Substitutions at the interface of a minibinder and a NUDIX domain-containing protein

The target is a NUDIX domain-containing protein from Oxynema, or possibly one domain of it.

Target sequence: MNSPQNPASAFPTDPRRREVAIAILQAGDRYLLQLRDNIPGIVYPGYWGLFGGHLEAGESPDEAIARELVEEIGYSPPKLVKFGAFEAPTVVRHVYHGELDVPLDRLQLLEGWDMGLWSAPQIRQGDRYSEKAGEIRPLGRPHQQILLAFIDRHP

Starting minibinder sequence: MEEREKRARLAERIFELTDEQRKYNFRANLNLILRAIERYRRGKIDRESFLPRVFRAIRMLLLLYSAYIFKKKGIPSSSFVSFVRFFF

Predicted structure:
Amino acid sequence: MNSPQNPASAFPTDPRRREVAIAILQAGDRYLLQLRDNIPGIVYPGYWGLFGGHLEAGESPDEAIARELVEEIGYSPPKLVKFGAFEAPTVVRHVYHGELDVPLDRLQLLEGWDMGLWSAPQIRQGDRYSEKAGEIRPLGRPHQQILLAFIDRHP
Amino acid sequence: MEEREKRARLAERIFELTDEQRKYNFRANLNLILRAIERYRRGKIDRESFLPRVFRAIRMLLLLYSAYIFKKKGIPSSSFVSFVRFFF
């Protein structure tokens, strides 16, 4: 049984919910996050968040996260472990965890505005300066909550 | 407009990769294609799912190889970006 579930949520499930796969990518005591492009019409434009994306038709969450990481940073950790599925009224987020086994300079941001390593205190604070944006940008709350759930269970 | 801007940015980023990063990325995309082919042959995914993921990965293989060739010949980043905008 994959944990954690979010049983405190009373949101009704929509059978047409979007499904996404996202990854908590860890390097030591820090976590690699992506700054989303600041484009009108997308969800959380210009917000920091976890790498990942929508499942394609016929794609399992395992397949989606490996594909998304290759597309977004040209790299997928050799071991990705399912942390859990976080359900909300319009989206199901399949969350994976993986250790980065290459130095950050071996990764290249292929999609998105910026990327960076965040400490747990920065994740709790919920915002961080982006060199590419030239300003402080917020961390999306759903991804912040998922990150903190992981961190609190893996001290 | 946004699609062309994303292609140009991707081209710039691919051109900046080291030879080691390009080789790794090439292998990773090749593996995505091979897995998609096997799943399609075994009836695990249909054509609607198969074709977009294969075409996307093949496009990446072509971009990576082209960037390798352009860099090897000393052709500047701006020329590679123009090439990608025109042909991809």

The structures and outcomes described here are all computed predictions, and none has been measured.

1. The first step combines R13K in the binder's first helix with N25S in its second, and the variant ranks far lower than the start. R13 hydrogen-bonds to the backbone of target loop residues L109, L110 and G112 and lies against both leucines. Lysine gives up the bond to L110 and the packing on L109, while position 25 only grazes the target either way. Arginine's broad guanidinium group may suit this loop better than a single amine, although the substitutions cannot be separated. The start remains the working design.

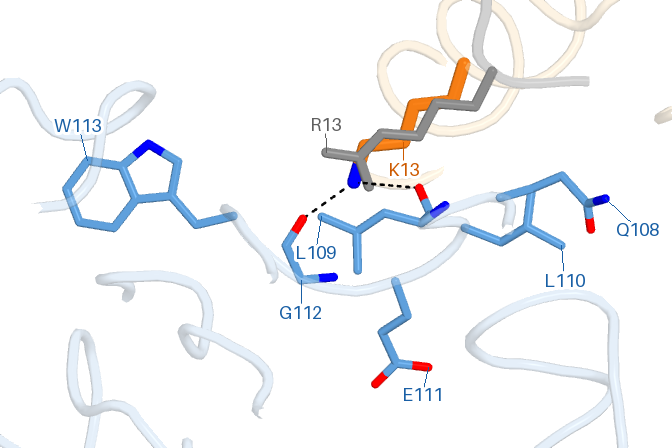
Binder substitution R13K, with the old side chain in gray, the new one in orange and target residues Q108 to W113 in blue. In every panel, a dashed line is a polar contact in that particular model; the text goes by what most predictions agree on, which may be fewer bonds.

2. Y65K, in the binder's third helix, leaves the ranking essentially unchanged. Neither tyrosine nor lysine keeps a contact with the target, which probably explains why an aromatic ring can be exchanged for a charge here. The substitution is not retained.

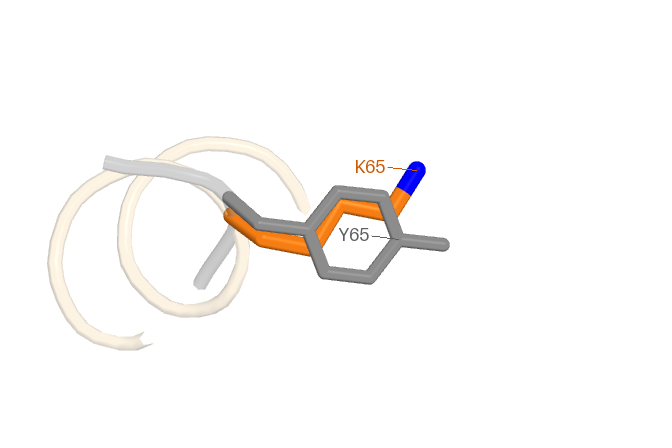
Binder substitution Y65K, with no target residue near enough to be drawn.

3. With R9E in its first helix, the binder is far less likely to bind, by the model. R9 forms a salt bridge with target D37 and a hydrogen bond to the backbone of target G112. Glutamate makes neither and brings its own negative charge close to D37, plausibly turning attraction into repulsion. R9 stays.

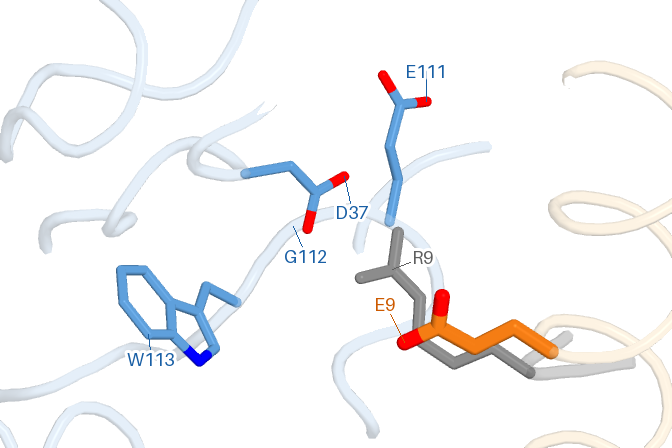
Binder substitution R9E beside target D37, E111, G112 and W113.

4. R13I in the first helix, together with E20Q and N25V in the second, gives a large predicted loss and is discarded. The variant cannot be placed reliably on the target, so its contacts are unknown. Chemically, isoleucine cannot reproduce the side-chain hydrogen bonds of binder R13, and glutamine lacks the charge that pairs binder E20 with target R106. Either could contribute, as could the valine.

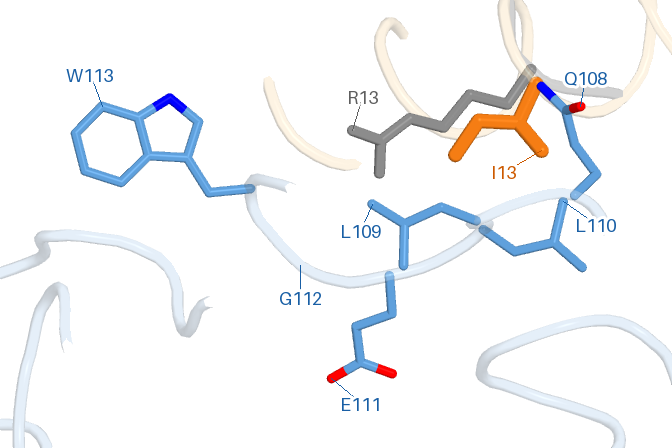
Binder substitution R13I, superimposed on the working design's pose, with target Q108 to W113.

5. A28E in the second helix and R56N in the third rank far lower as a pair, and neither is kept. In the working design, binder A28 rests on target V70, and binder R56 forms salt bridges with target E56 and E71. No dependable pose emerges for the variant. Placing a carboxylate against a hydrophobic valine and withdrawing a positive charge from an acidic site are both possible causes.

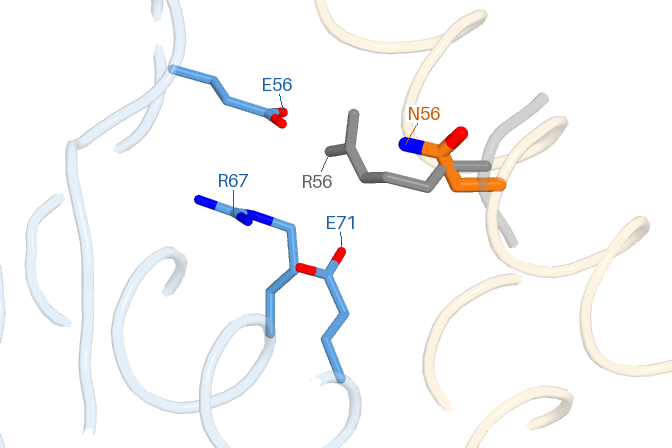
Binder substitution R56N with target E56, R67 and E71.

6. Pairing R56N with R39M, in the second helix, produces a predicted loss. Methionine still lies against target E63, as R39 does, but cannot form its salt bridge, and binder N56 has no lasting contact with the target. The lost charge pairing is a likely cause, though the share of each position is unknown. Both arginines remain.

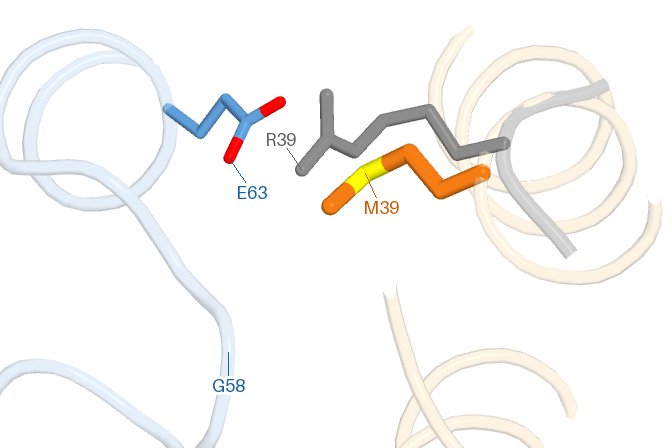
Binder substitution R39M with target G58 and E63.

7. R35Y, in the second helix, ranks about level with the working design. Arginine only brushes target E63, whereas tyrosine packs against it and hydrogen-bonds to it, and binder R53 gains a bond to the backbone of target G58. These added contacts bring no evident benefit, and the substitution is left behind.

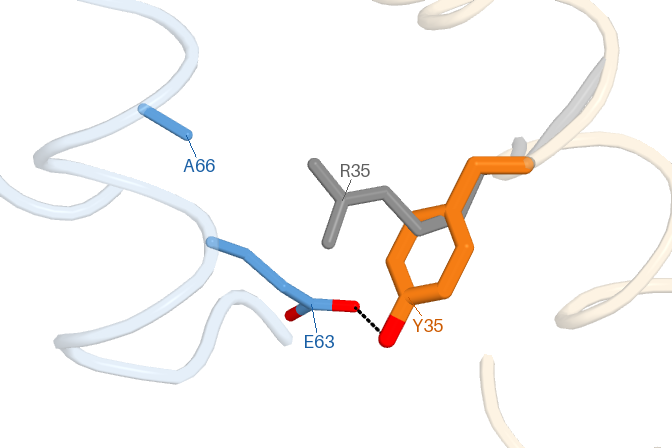
Binder substitution R35Y with target E63 and A66.

8. R9T, in the first helix, makes the design less likely to bind, by the model, and is not adopted. The short, neutral threonine loses arginine's contacts with target D37 and G112, and some contacts elsewhere rearrange. The loss is smaller than with R9E, consistent with a cost for removing the positive charge and a further cost for reversing it.

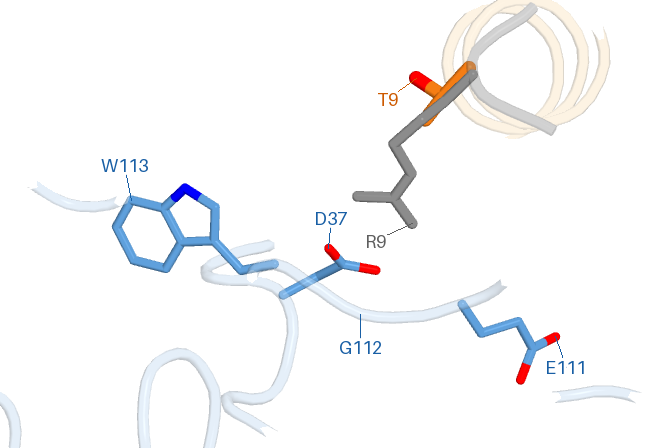
Binder substitution R9T beside target D37, E111, G112 and W113.

9. R56H, in the third helix, brings a large predicted loss. Histidine touches target E71 and hydrogen-bonds to it, but the salt bridges to target E56 and E71 disappear. Since histidine is shorter and mostly uncharged, the site appears to favor a long cation, despite the nearby positive charge of target R67. The contacts do not explain why this costs more than the paired substitutions of step 6. R56 is retained.

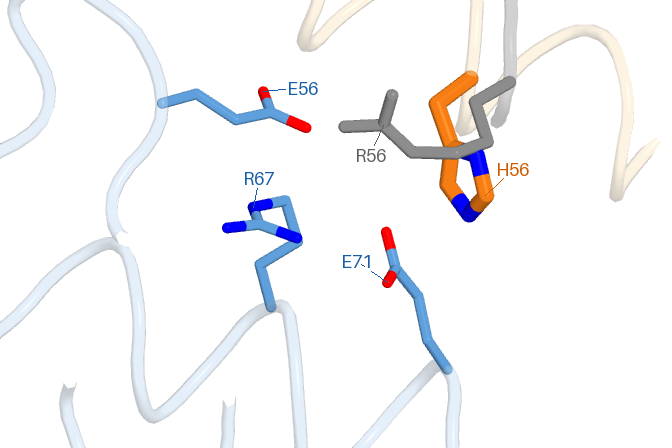
Binder substitution R56H with target E56, R67 and E71.

10. N25Q in the second helix, with S49Y and R53Y in the third, ranks far lower and is set aside. In the working design, binder S49 and R53 both hydrogen-bond to the backbone of target A57, and R53 lies along target E59. Bulky rings may crowd this loop, but the variant's placement is too uncertain to confirm that or to exclude an effect of N25Q.

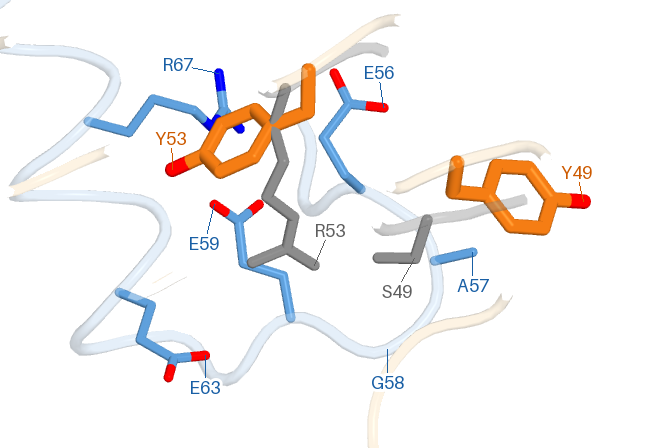
Binder substitutions R53Y and S49Y with target E56 to E59, E63 and R67.

11. D46E, in the loop before the third helix, and R53T, within that helix, together give a predicted gain. Binder E46 just reaches target G58, where aspartate had no stable contact. T53 surrenders the bond to target A57 and only skims target E59 and R67. Farther away, binder Q21 and N25 gain contacts with target Q108, and binder Y24 with target V102, while a few others lapse, including the bond from binder R9 to target G112. The gain may reflect this wider resettling, and neither substitution can be credited alone. Both enter the working design.

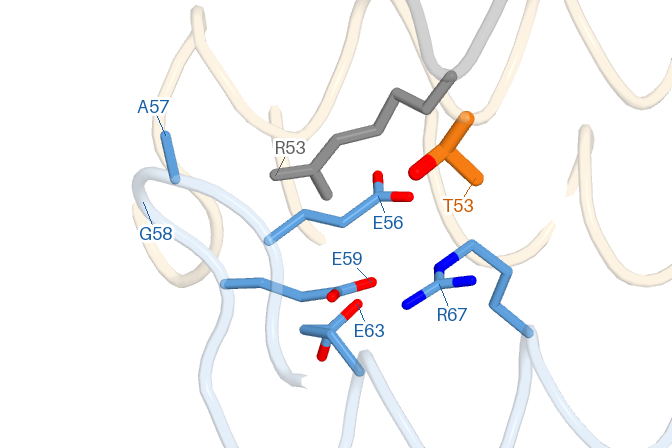
Binder substitution R53T with target E56 to E59, E63 and R67.

12. With A28F and L32E in the second helix, the variant ranks far below the new working design. Binder A28 and L32 together cover A66, R67 and V70 on a target helix. In the variant the pose shifts: phenylalanine takes over this patch, while glutamate ends up near the like charge of target E59. Excess bulk at 28, a charge replacing the hydrophobic leucine, or both may be responsible. Neither is carried forward.

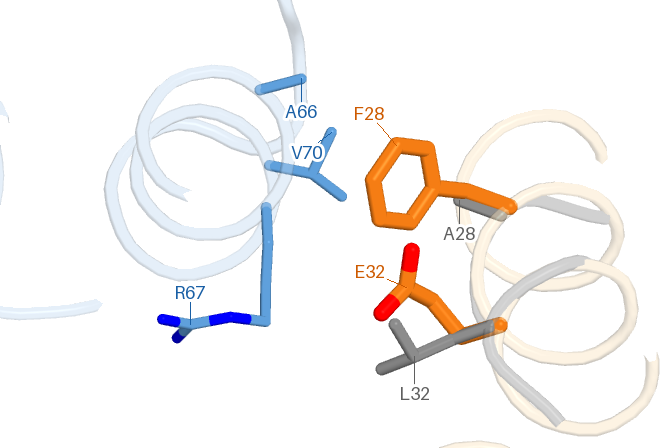
Binder substitutions A28F and L32E with target A66, R67 and V70, the earlier binder superimposed on the variant's pose.

13. Q21N and N25H, both in the second helix, cause a large predicted loss and are dropped. Binder Q21 hydrogen-bonds to the backbone of target D105 and engages target Q108, whereas asparagine, one methylene shorter, scarcely reaches D105 and R106. Histidine at 25 trades a hydrogen bond to target Q108 for packing against G74, Q108 and L110. Well-placed polar groups may matter more here than added surface contact.

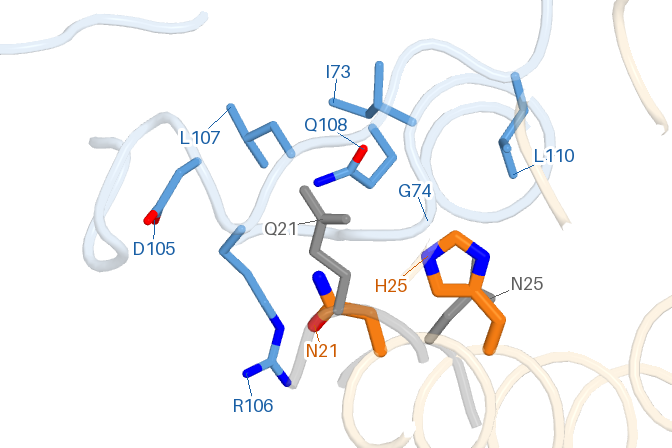
Binder substitutions N25H and Q21N with target residues including G74, D105, R106, Q108 and L110.

14. Y24Q, in the second helix, makes the binder more likely to bind, by the model. Tyrosine lies against target Y75 and V102, and glutamine keeps only the contact with Y75. The gain belongs to this substitution alone, yet the contacts do not account for it; a smaller, flexible polar side chain may simply be easier to accommodate. Q24 joins the working design.

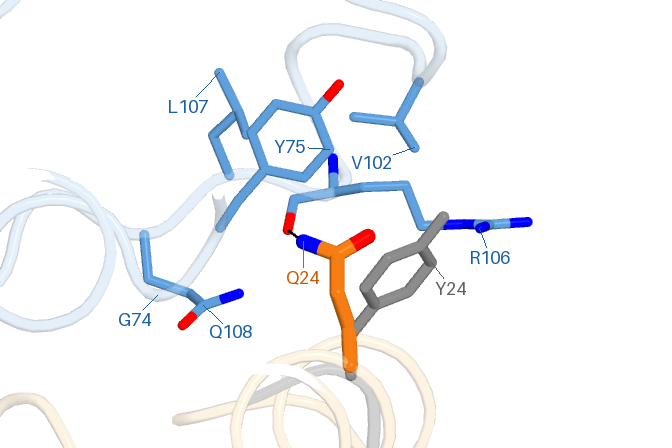
Binder substitution Y24Q with target G74, Y75, V102 and R106 to Q108.

15. R7K, in the first helix, yields no appreciable predicted gain or loss. The charge is conserved and neither side chain engages the target consistently, so little effect would be expected. The working design keeps R7.

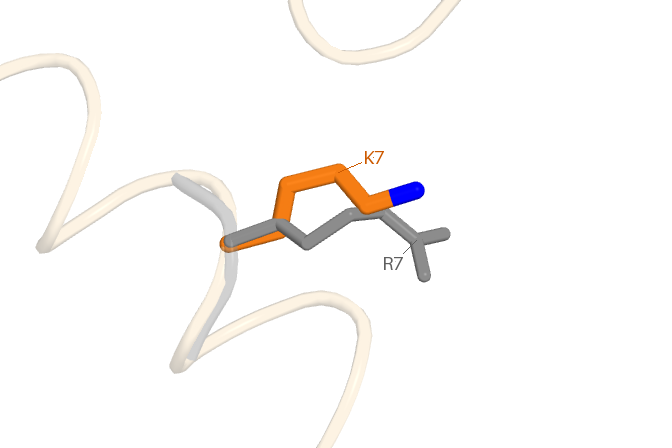
Binder substitution R7K, with no target residue close enough to appear.

16. N25S in the second helix and E46S in the following loop rank lower together. Binder N25, which now packs against target G74 and Q108, becomes a serine that hardly meets them, while position 46 stays in glancing contact with the target. Binder L32 also loses target A66, binder R35 its salt bridge to target E63, and binder E48 its contact with target A57. The shorter side chains may loosen the fit, but neither is tested alone, and neither is kept.

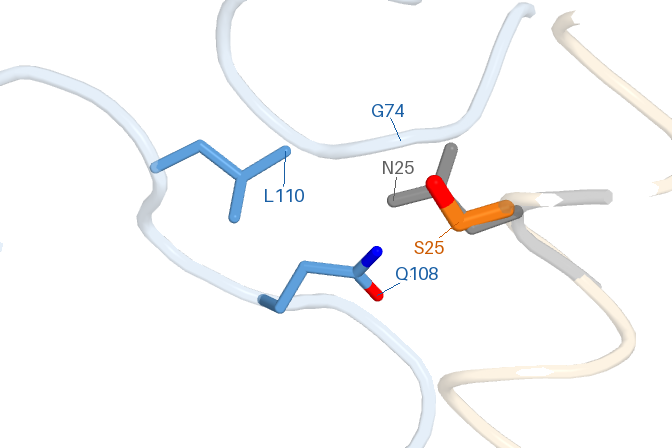
Binder substitution N25S with target G74, Q108 and L110.

17. A36M in the second helix, I45S in the following loop and P52R in the third helix together rank higher. Methionine reaches target E63, which alanine did not, and serine replaces isoleucine's packing on E63 with a hydrogen bond. Where proline made no lasting contact, R52 forms a salt bridge with target E56 and a hydrogen bond to the backbone of target A57. Binder R39 also gains a bond to target S60. Extra donors and positive charge plausibly complement this acidic surface, though the individual contributions are unresolved. All three are retained.

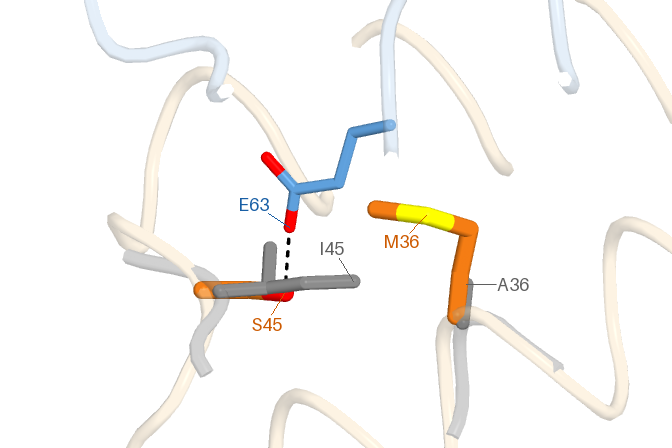
Binder substitutions I45S and A36M with target E63.

The working design after this step is the best overall. It carries Y24Q, A36M, I45S, D46E, P52R and R53T, ranks far higher than the start, and has a confidently predicted interface.

Final sequence: MEEREKRARLAERIFELTDEQRKQNFRANLNLILRMIERYRRGKSERESFLRTVFRAIRMLLLLYSAYIFKKKGIPSSSFVSFVRFFF

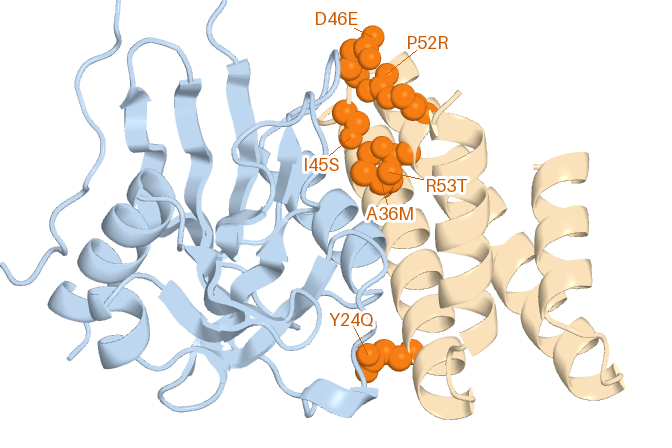
The whole final complex, with the target in pale blue, the binder in pale orange and the side chains that differ from the start as orange spheres.

The predictions favor a binder that meets this target's acidic residues with long, positively charged side chains. The clearest evidence, from single substitutions, concerns binder R9 opposite target D37 and binder R56 opposite target E56 and E71. Binder R39 at target E63 and binder R52 at target E56 follow the same pattern, although they were changed only in combinations. Around target E63, the best design also supplies packing from M36 and a hydrogen bond from S45.

Along target D105 to G112, the favored side chains are donors long enough to reach the backbone, namely binder R13 and Q21, supported by binder L10 against target L110 and binder L17 against target Q108. Binder N25 sits on target G74, and the small A28 and hydrophobic L32 of the binder cover the target patch of A66, R67 and V70. These preferences are more tentative, since they rest on combined substitutions or on contacts alone. At binder position 24, glutamine is favored over tyrosine.

The predictions disfavor removing or reversing the charge at binder position 9 and replacing the arginine at 56. With less certainty, they argue against shortening the donors at 13 and 21, putting acidic residues at 28 or 32, and adding bulky rings at 28, 49 or 53. Positions 7, 35 and 65 tolerate the substitutions tried, and added contacts alone do not ensure a predicted gain.